# Side-chain swaps in a minibinder for NapD

The binder covers a face of the β-sheet of NapD, a gammaproteobacterial chaperone. This surface offers leucine, valine and tyrosine side chains, bordered by histidines and charged residues and adjoined by an acidic tail.

NapD sequence: MNLSGILVVVPPARVEDATRALNVLPGVEVHHVEPATGRIVVVQEAETVEGEVAALCRIKALPGVMLAEMVYHVFDETPPERDAIPAEMAES

Starting minibinder, 86 residues: SARAMKEIMTKYGPALIRYLMIGGSAREFVSIIRGLSRRERRILLYAAAQIIKKMSRGDAERTIRELKERLSEEDRRILEEALRRV

Backbone model:
């Protein structure tokens, strides 16, 4: 399972519509909205990296989205190479 | 566990983005992580490093300075290691 944090930017006038559209996407939840600047914080969950990429592409394709950027990404099953956050490593 | 990591990032990941990408308070963020376990703090600090690496140089330098001024010695070391590895 993969979890990513995504910053979405839309024109402020489109924030309500964009928030609604984001919340109907599978695996996507809106957690914070800055209406004055059109910035929306989204958490997205997918079972695979391919699913994460596909979901990000769907977000980018929504009407009014000027930017959608994955700003963090966390694995919970297989640790990636040494620069990623360890999932189930023995941490006491 | 994998579920615990998901819960941590679901619960605190949005606050991290709010602080680092939208201009929230370093003091507020540090206060949140201070109440967490060492593992939880490590997870969030590695995620913070990922976000900082996507900032402009000026914003990244300012953010790192703000965090280092407020973090415990242990958490500063974790952040520095994360920034080097990410």
């Amino acid at each position: 399972m993969n979890l990513s944090g995504i910053l979405v930017v839309v024109p402020p006038a489109r924030v309500e519509d964009a928030t609604r559209a984001l919340n109907v996407l599978p695996g996507v939840e809106v957690h914070h909205v800055e209406p004055a600047t059109g910035r929306i914080v989204v958490v997205q969950e997918a079972e695979t990296v391919e699913g994460e990429v596909a979901a990000l592409c769907r977000i980018k394709a929504l009407p009014g989205v000027m930017l959608a950027e994955m700003v963090y990404h966390v694995f919970d099953e297989t640790p990636p190479e040494r620069d990623a956050i360890p999932a189930e490593m023995a941490e006491s | 566990s994998a579920r615990a990591m998901k819960e941590i990032m679901t619960k605190y990941g949005p606050a991290l983005i709010r602080y680092l990408m939208i201009g929230g308070s370093a003091r507020e963020f540090v206060s949140i992580i201070r109440g967490l376990s060492r593992r939880e703090r490590r997870i969030l600090l590695y995620a913070a490093a990922q976000i900082i690496k996507k900032m402009s140089r000026g914003d990244a330098e300012r953010t790192i300075r703000e965090l280092k001024e407020r973090l415990s010695e242990e958490d500063r070391r974790i952040l520095e290691e994360a920034l080097r590895r990410v």

The binder meets NapD mainly through helices 1 and 3. Every structure and change in binding described here is predicted, not measured. All swaps are in the binder, and each mutant is compared with the baseline, the best design so far.

## Arg18→Met

Arg18, in helix 1, lies against NapD's His32. Would methionine be worth keeping here?

Not especially; predicted binding barely changes, and the baseline stays. Methionine also reaches His32, so its long side chain may suffice in this design.

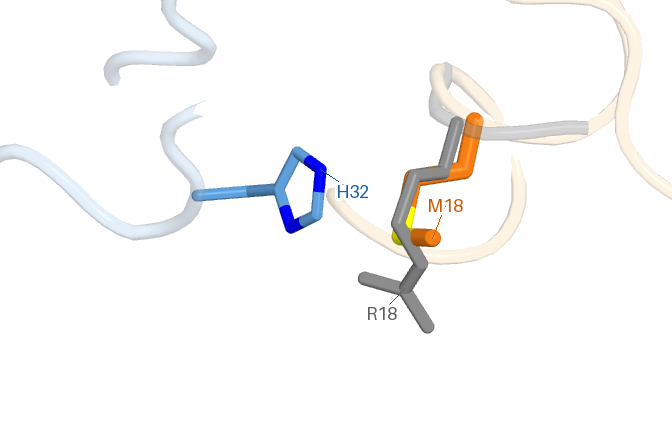
Arg18→Met beside NapD's His32, with the old side chain gray, the new one orange and target residues blue. The close-ups each come from a single predicted structure, whose polar contacts are dashed; only those that persist from model to model count as bonds in the text.

## Ile43→Val

Ile43, in helix 3, grazes NapD's Ile85. How does valine affect the thermodynamic favorability of binding?

Computed favorability is essentially unaffected. The shorter side chain has no lasting contact with NapD, suggesting that the original touch contributes little.

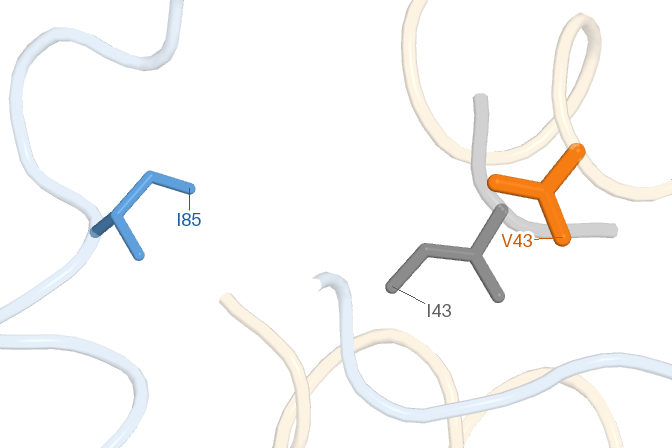
Ile43→Val near NapD's Ile85.

## Met21→Pro

Met21, in helix 1, rests on NapD's Leu7 and Val71. Will the proline mutant bind worse?

Yes, it is predicted to, and it cannot be placed reliably on NapD. Proline probably both disturbs the helix and lacks the reach to cover this hydrophobic patch.

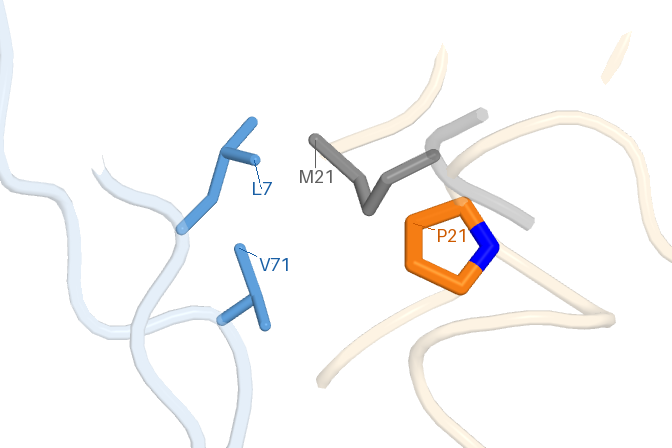
Met21→Pro with NapD's Leu7 and Val71.

## Glu73→Pro

Glu73, in helix 5, makes no persistent contact with NapD. Is the proline mutant a stronger or weaker binder than the baseline?

Neither; it is modelled as about on par. Proline also stays off the target, so any local distortion may spare the interface.

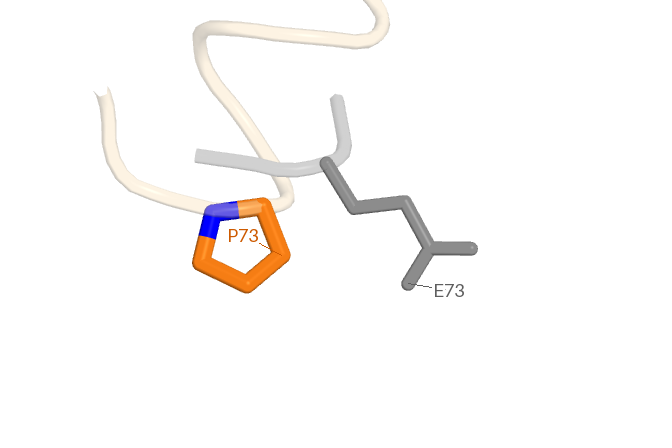
Glu73→Pro, with no NapD residue close enough to draw.

## Pro14→Ile

Pro14, in helix 1, sits against NapD's His31 and Val43. What does isoleucine do to binding?

It impairs predicted binding and leaves the binder's position uncertain. Proline's compact ring may fit where a branched side chain cannot, or may shape the helix to suit the sheet.

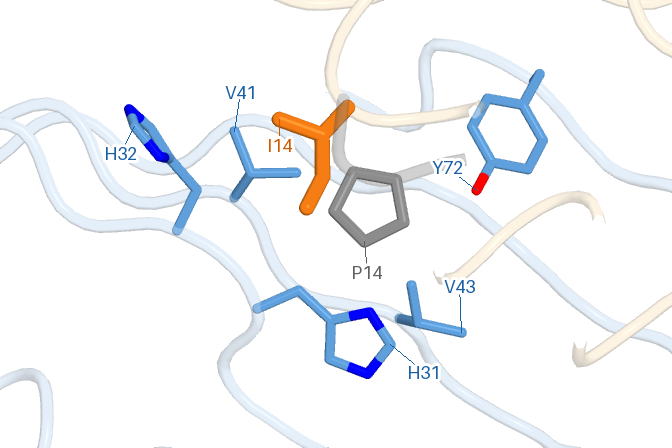
Pro14→Ile among NapD's His31, His32, Val41, Val43 and Tyr72.

## Gly13→Gln + Gln50→Phe

Gly13, in helix 1, brushes NapD's Tyr72. Gln50, in helix 3, leans on that tyrosine and hydrogen-bonds to the backbone of NapD's His73. How does this pair of swaps look for binding?

Poor; modelled binding deteriorates, and no dependable arrangement emerges. Phenylalanine cannot make that hydrogen bond, and glutamine may crowd the space glycine leaves, so either swap could be responsible.

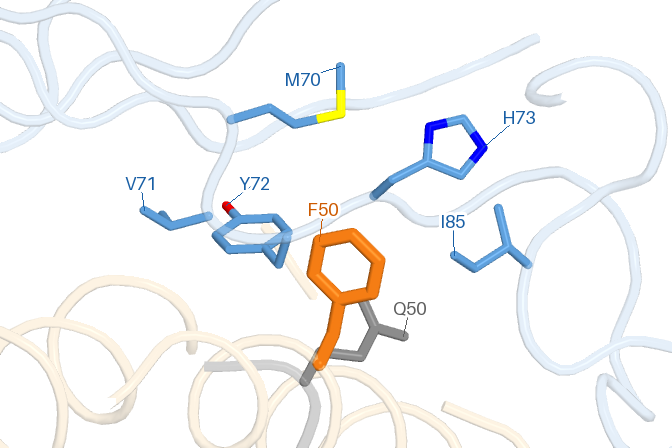
Gln50→Phe near NapD's Val71, Tyr72 and His73.

## Val86→Thr

Val86, the binder's last residue, lightly touches NapD's Asp83. If threonine were adopted, would it be worth keeping?

Not particularly; expected binding hardly moves. Threonine finds no steady partner, and this loop position seems to matter little.

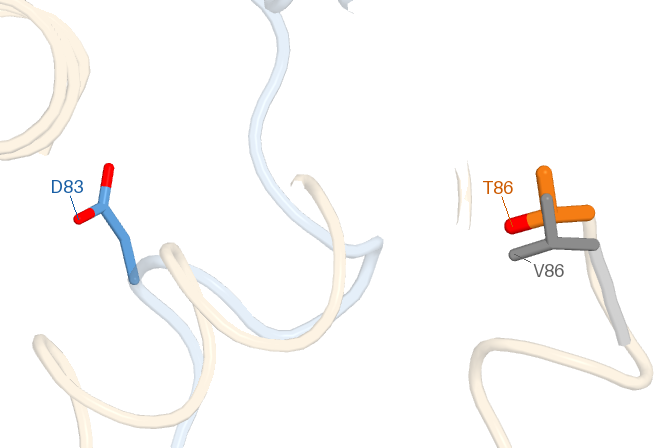
Val86→Thr near NapD's Asp83.

## Tyr46→Gln

Tyr46, in helix 3, contacts Ile85 in NapD's tail. How does glutamine change the favorability of binding?

It stays about level in the prediction. The contact disappears, which suggests that this pairing with the tail is dispensable. The baseline retains tyrosine.

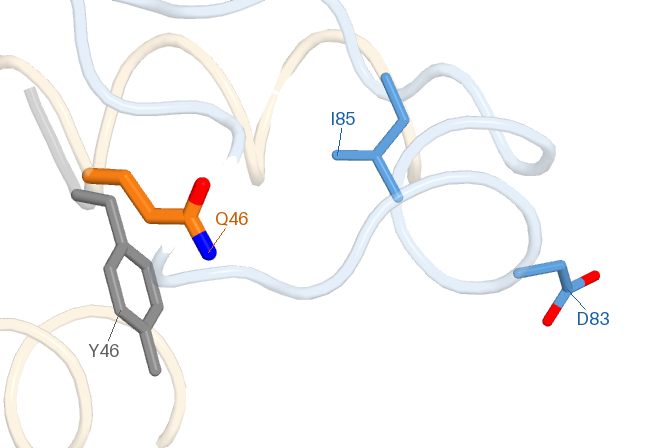
Tyr46→Gln with NapD's Asp83 and Ile85.

## Ile43→Lys

Ile43 has only its glancing contact with NapD's Ile85. Is the lysine mutant going to bind worse?

No, it is predicted to bind better and becomes the baseline. The binder shifts, Lys43 skims NapD's Glu77, and binder Lys6 loses contact with NapD's Met1. A positive charge may suit the acidic tail, although no salt bridge appears there.

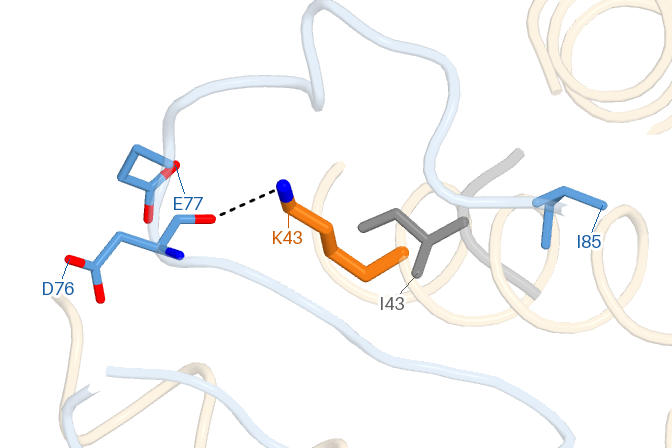
Ile43→Lys with NapD's Asp76, Glu77 and Ile85.

## Lys43→His

Lys43 just reaches NapD's Glu77. Does histidine make a stronger or weaker binder?

Stronger, by prediction, so His43 is carried forward. It holds no steady contact with NapD, leaving the gain unexplained. Since histidine is usually neutral, charge alone is unlikely to account for this position's preferences.

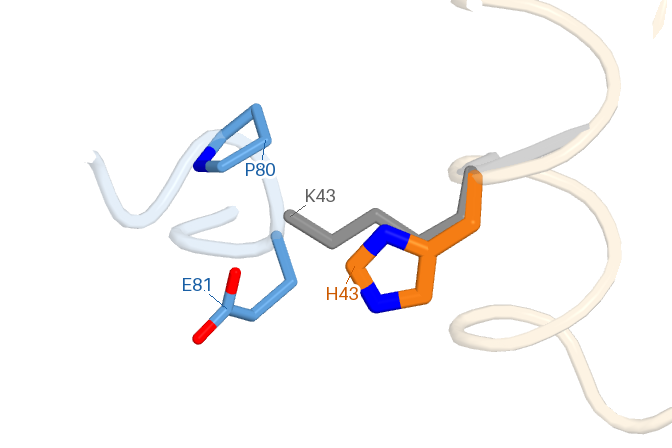
Lys43→His near NapD's Pro80 and Glu81, with the old binder overlaid on the new pose.

## Tyr19→Gly + His43→Lys

Neither Tyr19, in helix 1, nor His43 consistently touches NapD. What do these swaps together do to binding?

They impair it in the model. The new residues also lack steady contacts, but binder Met21 parts from NapD's Leu7. Lysine has already fared worse than histidine here; glycine might additionally loosen helix 1, though its share is unknown.

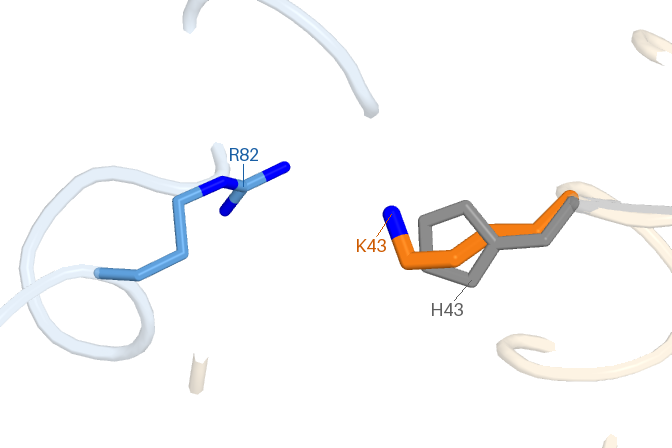
His43→Lys near NapD's Arg82, with the old binder overlaid on the new pose.

## Ala2→Ser + Ile32→Ala

Ala2, in helix 1, grazes NapD's Asp76, while Ile32, in helix 2, has no regular target contact. How does this combination look?

Promising: predicted binding improves, and both swaps join the baseline. Ser2 brushes NapD's Met1 and Asp76, and Ala32 stays off the interface. Binder Lys54 gains a salt bridge to NapD's Glu69, while binder Ile51 leaves NapD's Tyr72. The bridge may help, but neither swap can be credited individually.

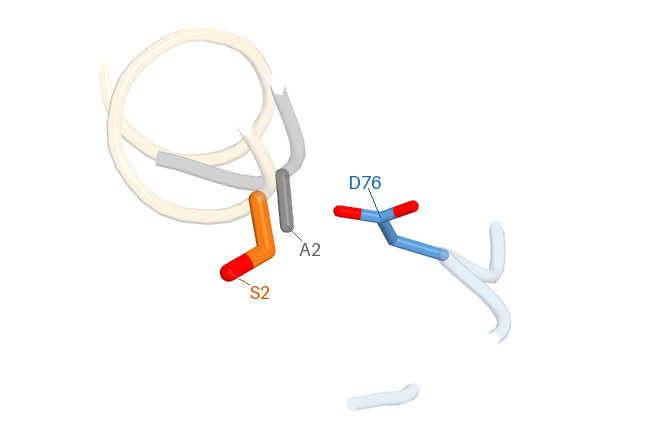
Ala2→Ser beside NapD's Asp76.

## Arg18→Met on the current baseline

Arg18 still lies against NapD's His32. Would methionine be worth keeping in this setting?

No, computed binding declines. Methionine preserves the His32 contact and binder Ile51 regains NapD's Tyr72, so the contacts do not explain the loss. The swap is neutral in the starting design, so its effect apparently depends on the surrounding sequence or pose.

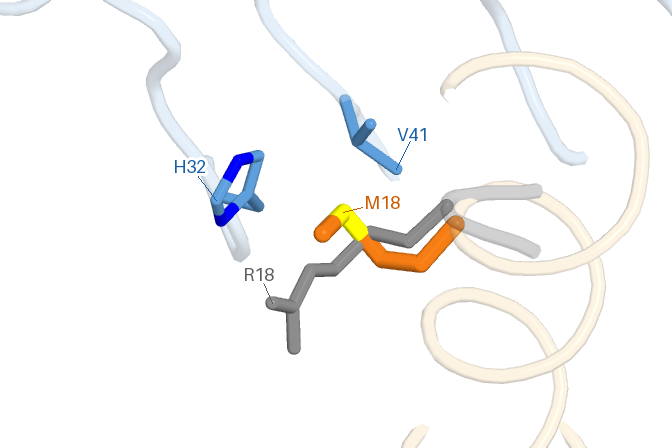
Arg18→Met with NapD's His32 and Val41.

## Arg18→Met + His43→Lys

Arg18 meets NapD's His32, and His43 now skims NapD's Val74. How does swapping both affect the favorability of binding?

It is predicted to go down. Met18 keeps His32, and Lys43 brushes NapD's Val74 and Phe75. Binder Lys6 and Ile51 regain NapD's Met1 and Tyr72, respectively. These additions do not explain the decline, but it agrees with the separate comparisons favoring Arg18 and His43.

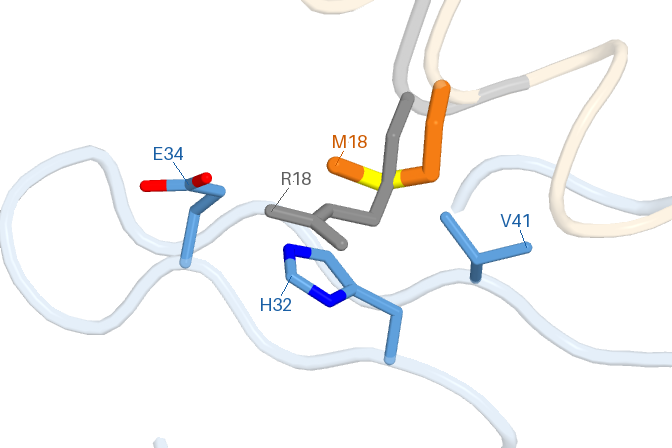
Arg18→Met with NapD's His32, Glu34 and Val41.

## Leu20→Ala

Leu20, in helix 1, has no sustained contact with NapD. Will the alanine mutant bind worse?

No, it is expected to bind better, and Ala20 enters the baseline. Alanine also stays off the target. Binder Lys6 and Ile51 recover NapD's Met1 and Tyr72, while binder Met5 and Met9 lose NapD's Asp76 and Tyr72, respectively. A smaller side chain may let the helices settle differently.

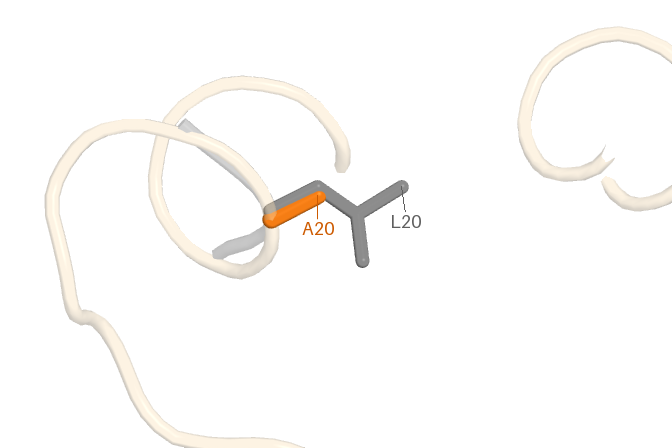
Leu20→Ala, with the old binder overlaid on the new pose and no NapD residue close enough to draw.

## Met21→Ile + Arg85→Val

Met21 covers NapD's Leu7 and Val71, and Arg85, in helix 5, rests against NapD's Glu81 and Arg82. Is the double mutant stronger or weaker than the baseline?

Far weaker, as modelled. Ile21 keeps Val71 but misses Leu7, and Val85 lets go of the tail. Binder Met5 picks up NapD's Val74 and Asp76, and binder Met9 regains NapD's Tyr72, evidently without compensating. Shorter reach at either swapped position could be the cause.

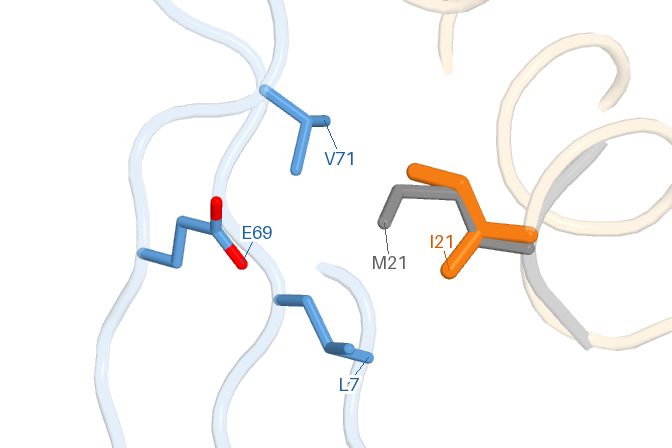
Met21→Ile with NapD's Leu7, Glu69 and Val71.

## Gln50→Arg

Gln50 leans on NapD's Tyr72 and hydrogen-bonds to the backbone of the adjacent His73. What does arginine do to binding?

It severely impairs predicted binding, and the binder has no well-defined placement. Glutamine's amide probably matches the strand's backbone in a way that the longer, charged arginine cannot. This also fits the earlier mutant containing Phe50.

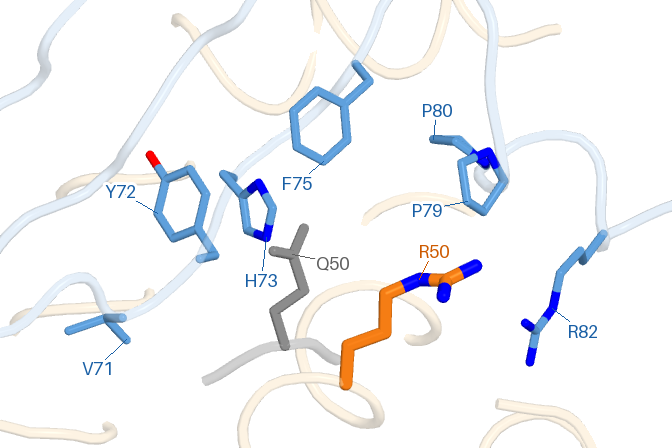
Gln50→Arg near NapD's Val71, Tyr72, His73 and Phe75.

## Ile51→Val

Ile51, in helix 3, presses against NapD's Val71 and Tyr72. How does valine look for binding?

Very poor; computed binding deteriorates sharply. Valine keeps both partners and binder Met9 regains Tyr72, but binder Met21 loses Val71. Removing a single carbon may loosen the hydrophobic cluster shared by helices 1 and 3.

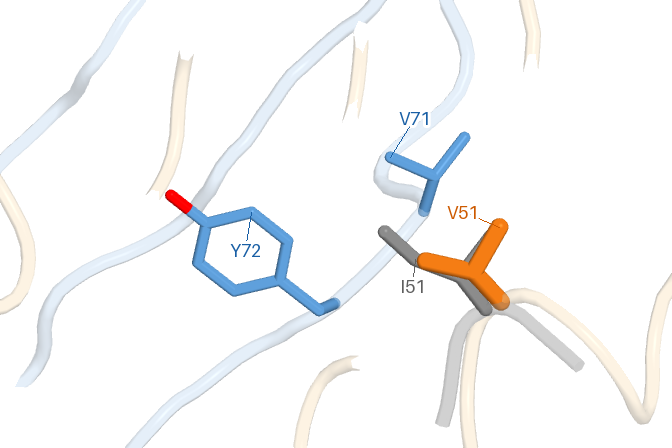
Ile51→Val with NapD's Val71 and Tyr72.

## Gly13→Tyr

Gly13 makes only faint contact with NapD's Tyr72. Would tyrosine be worth keeping?

No, predicted binding falls steeply, and no reliable bound arrangement emerges. Helix 1 probably passes too close to the sheet here to admit a large side chain, consistent with the earlier mutant containing Gln13.

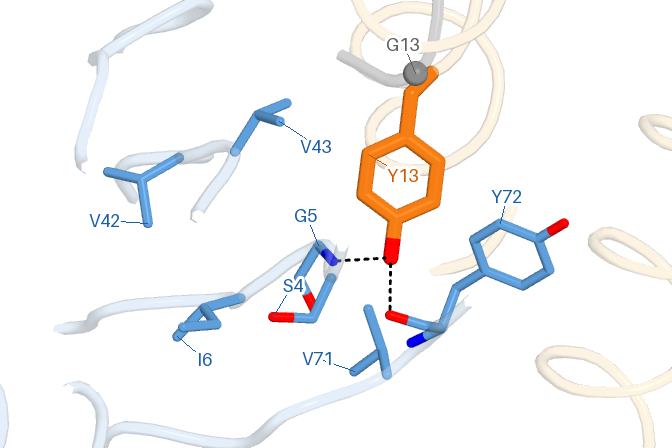
Gly13→Tyr near NapD's Gly5, Val43, Val71 and Tyr72.

## The resulting design

The best design carries Ala2→Ser + Leu20→Ala + Ile32→Ala + Ile43→His and is predicted to bind far better than the start.

Final sequence: SSRAMKEIMTKYGPALIRYAMIGGSAREFVSAIRGLSRRERRHLLYAAAQIIKKMSRGDAERTIRELKERLSEEDRRILEEALRRV

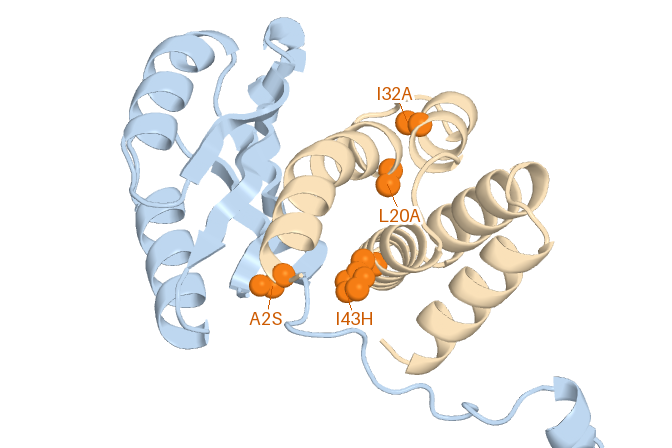
The final complex, with NapD pale blue, the binder pale orange and side chains that differ from the start as orange spheres.

## What NapD wants from a binder

The predictions favor a closely fitted hydrophobic face over the sheet. On the binder, that means compact Pro14 against NapD's His31, Val41 and Val43; long, flexible Met21 across NapD's Leu7 and Val71; and the full bulk of Ile51 on NapD's Val71 and Tyr72. Binder Gly13 appears to provide clearance. Binder Ile17, Ile22 and Ala47 also line this face but are untested.

Among the binder's polar residues, the predictions favor Gln50, with its hydrogen bond to NapD's backbone, and, in the later designs, Arg18. Binder Lys6 and Lys54, also untested, form salt bridges with NapD's Glu45 and Glu69.

The modelled gains come from the margins of the interface or outside it: histidine at binder position 43, alanine at 20, and Ser2 with Ala32 as a pair. The predictions argue against bulk at 13, isoleucine at 14, proline at 21, replacing the amide at 50 and shortening the side chain at 51.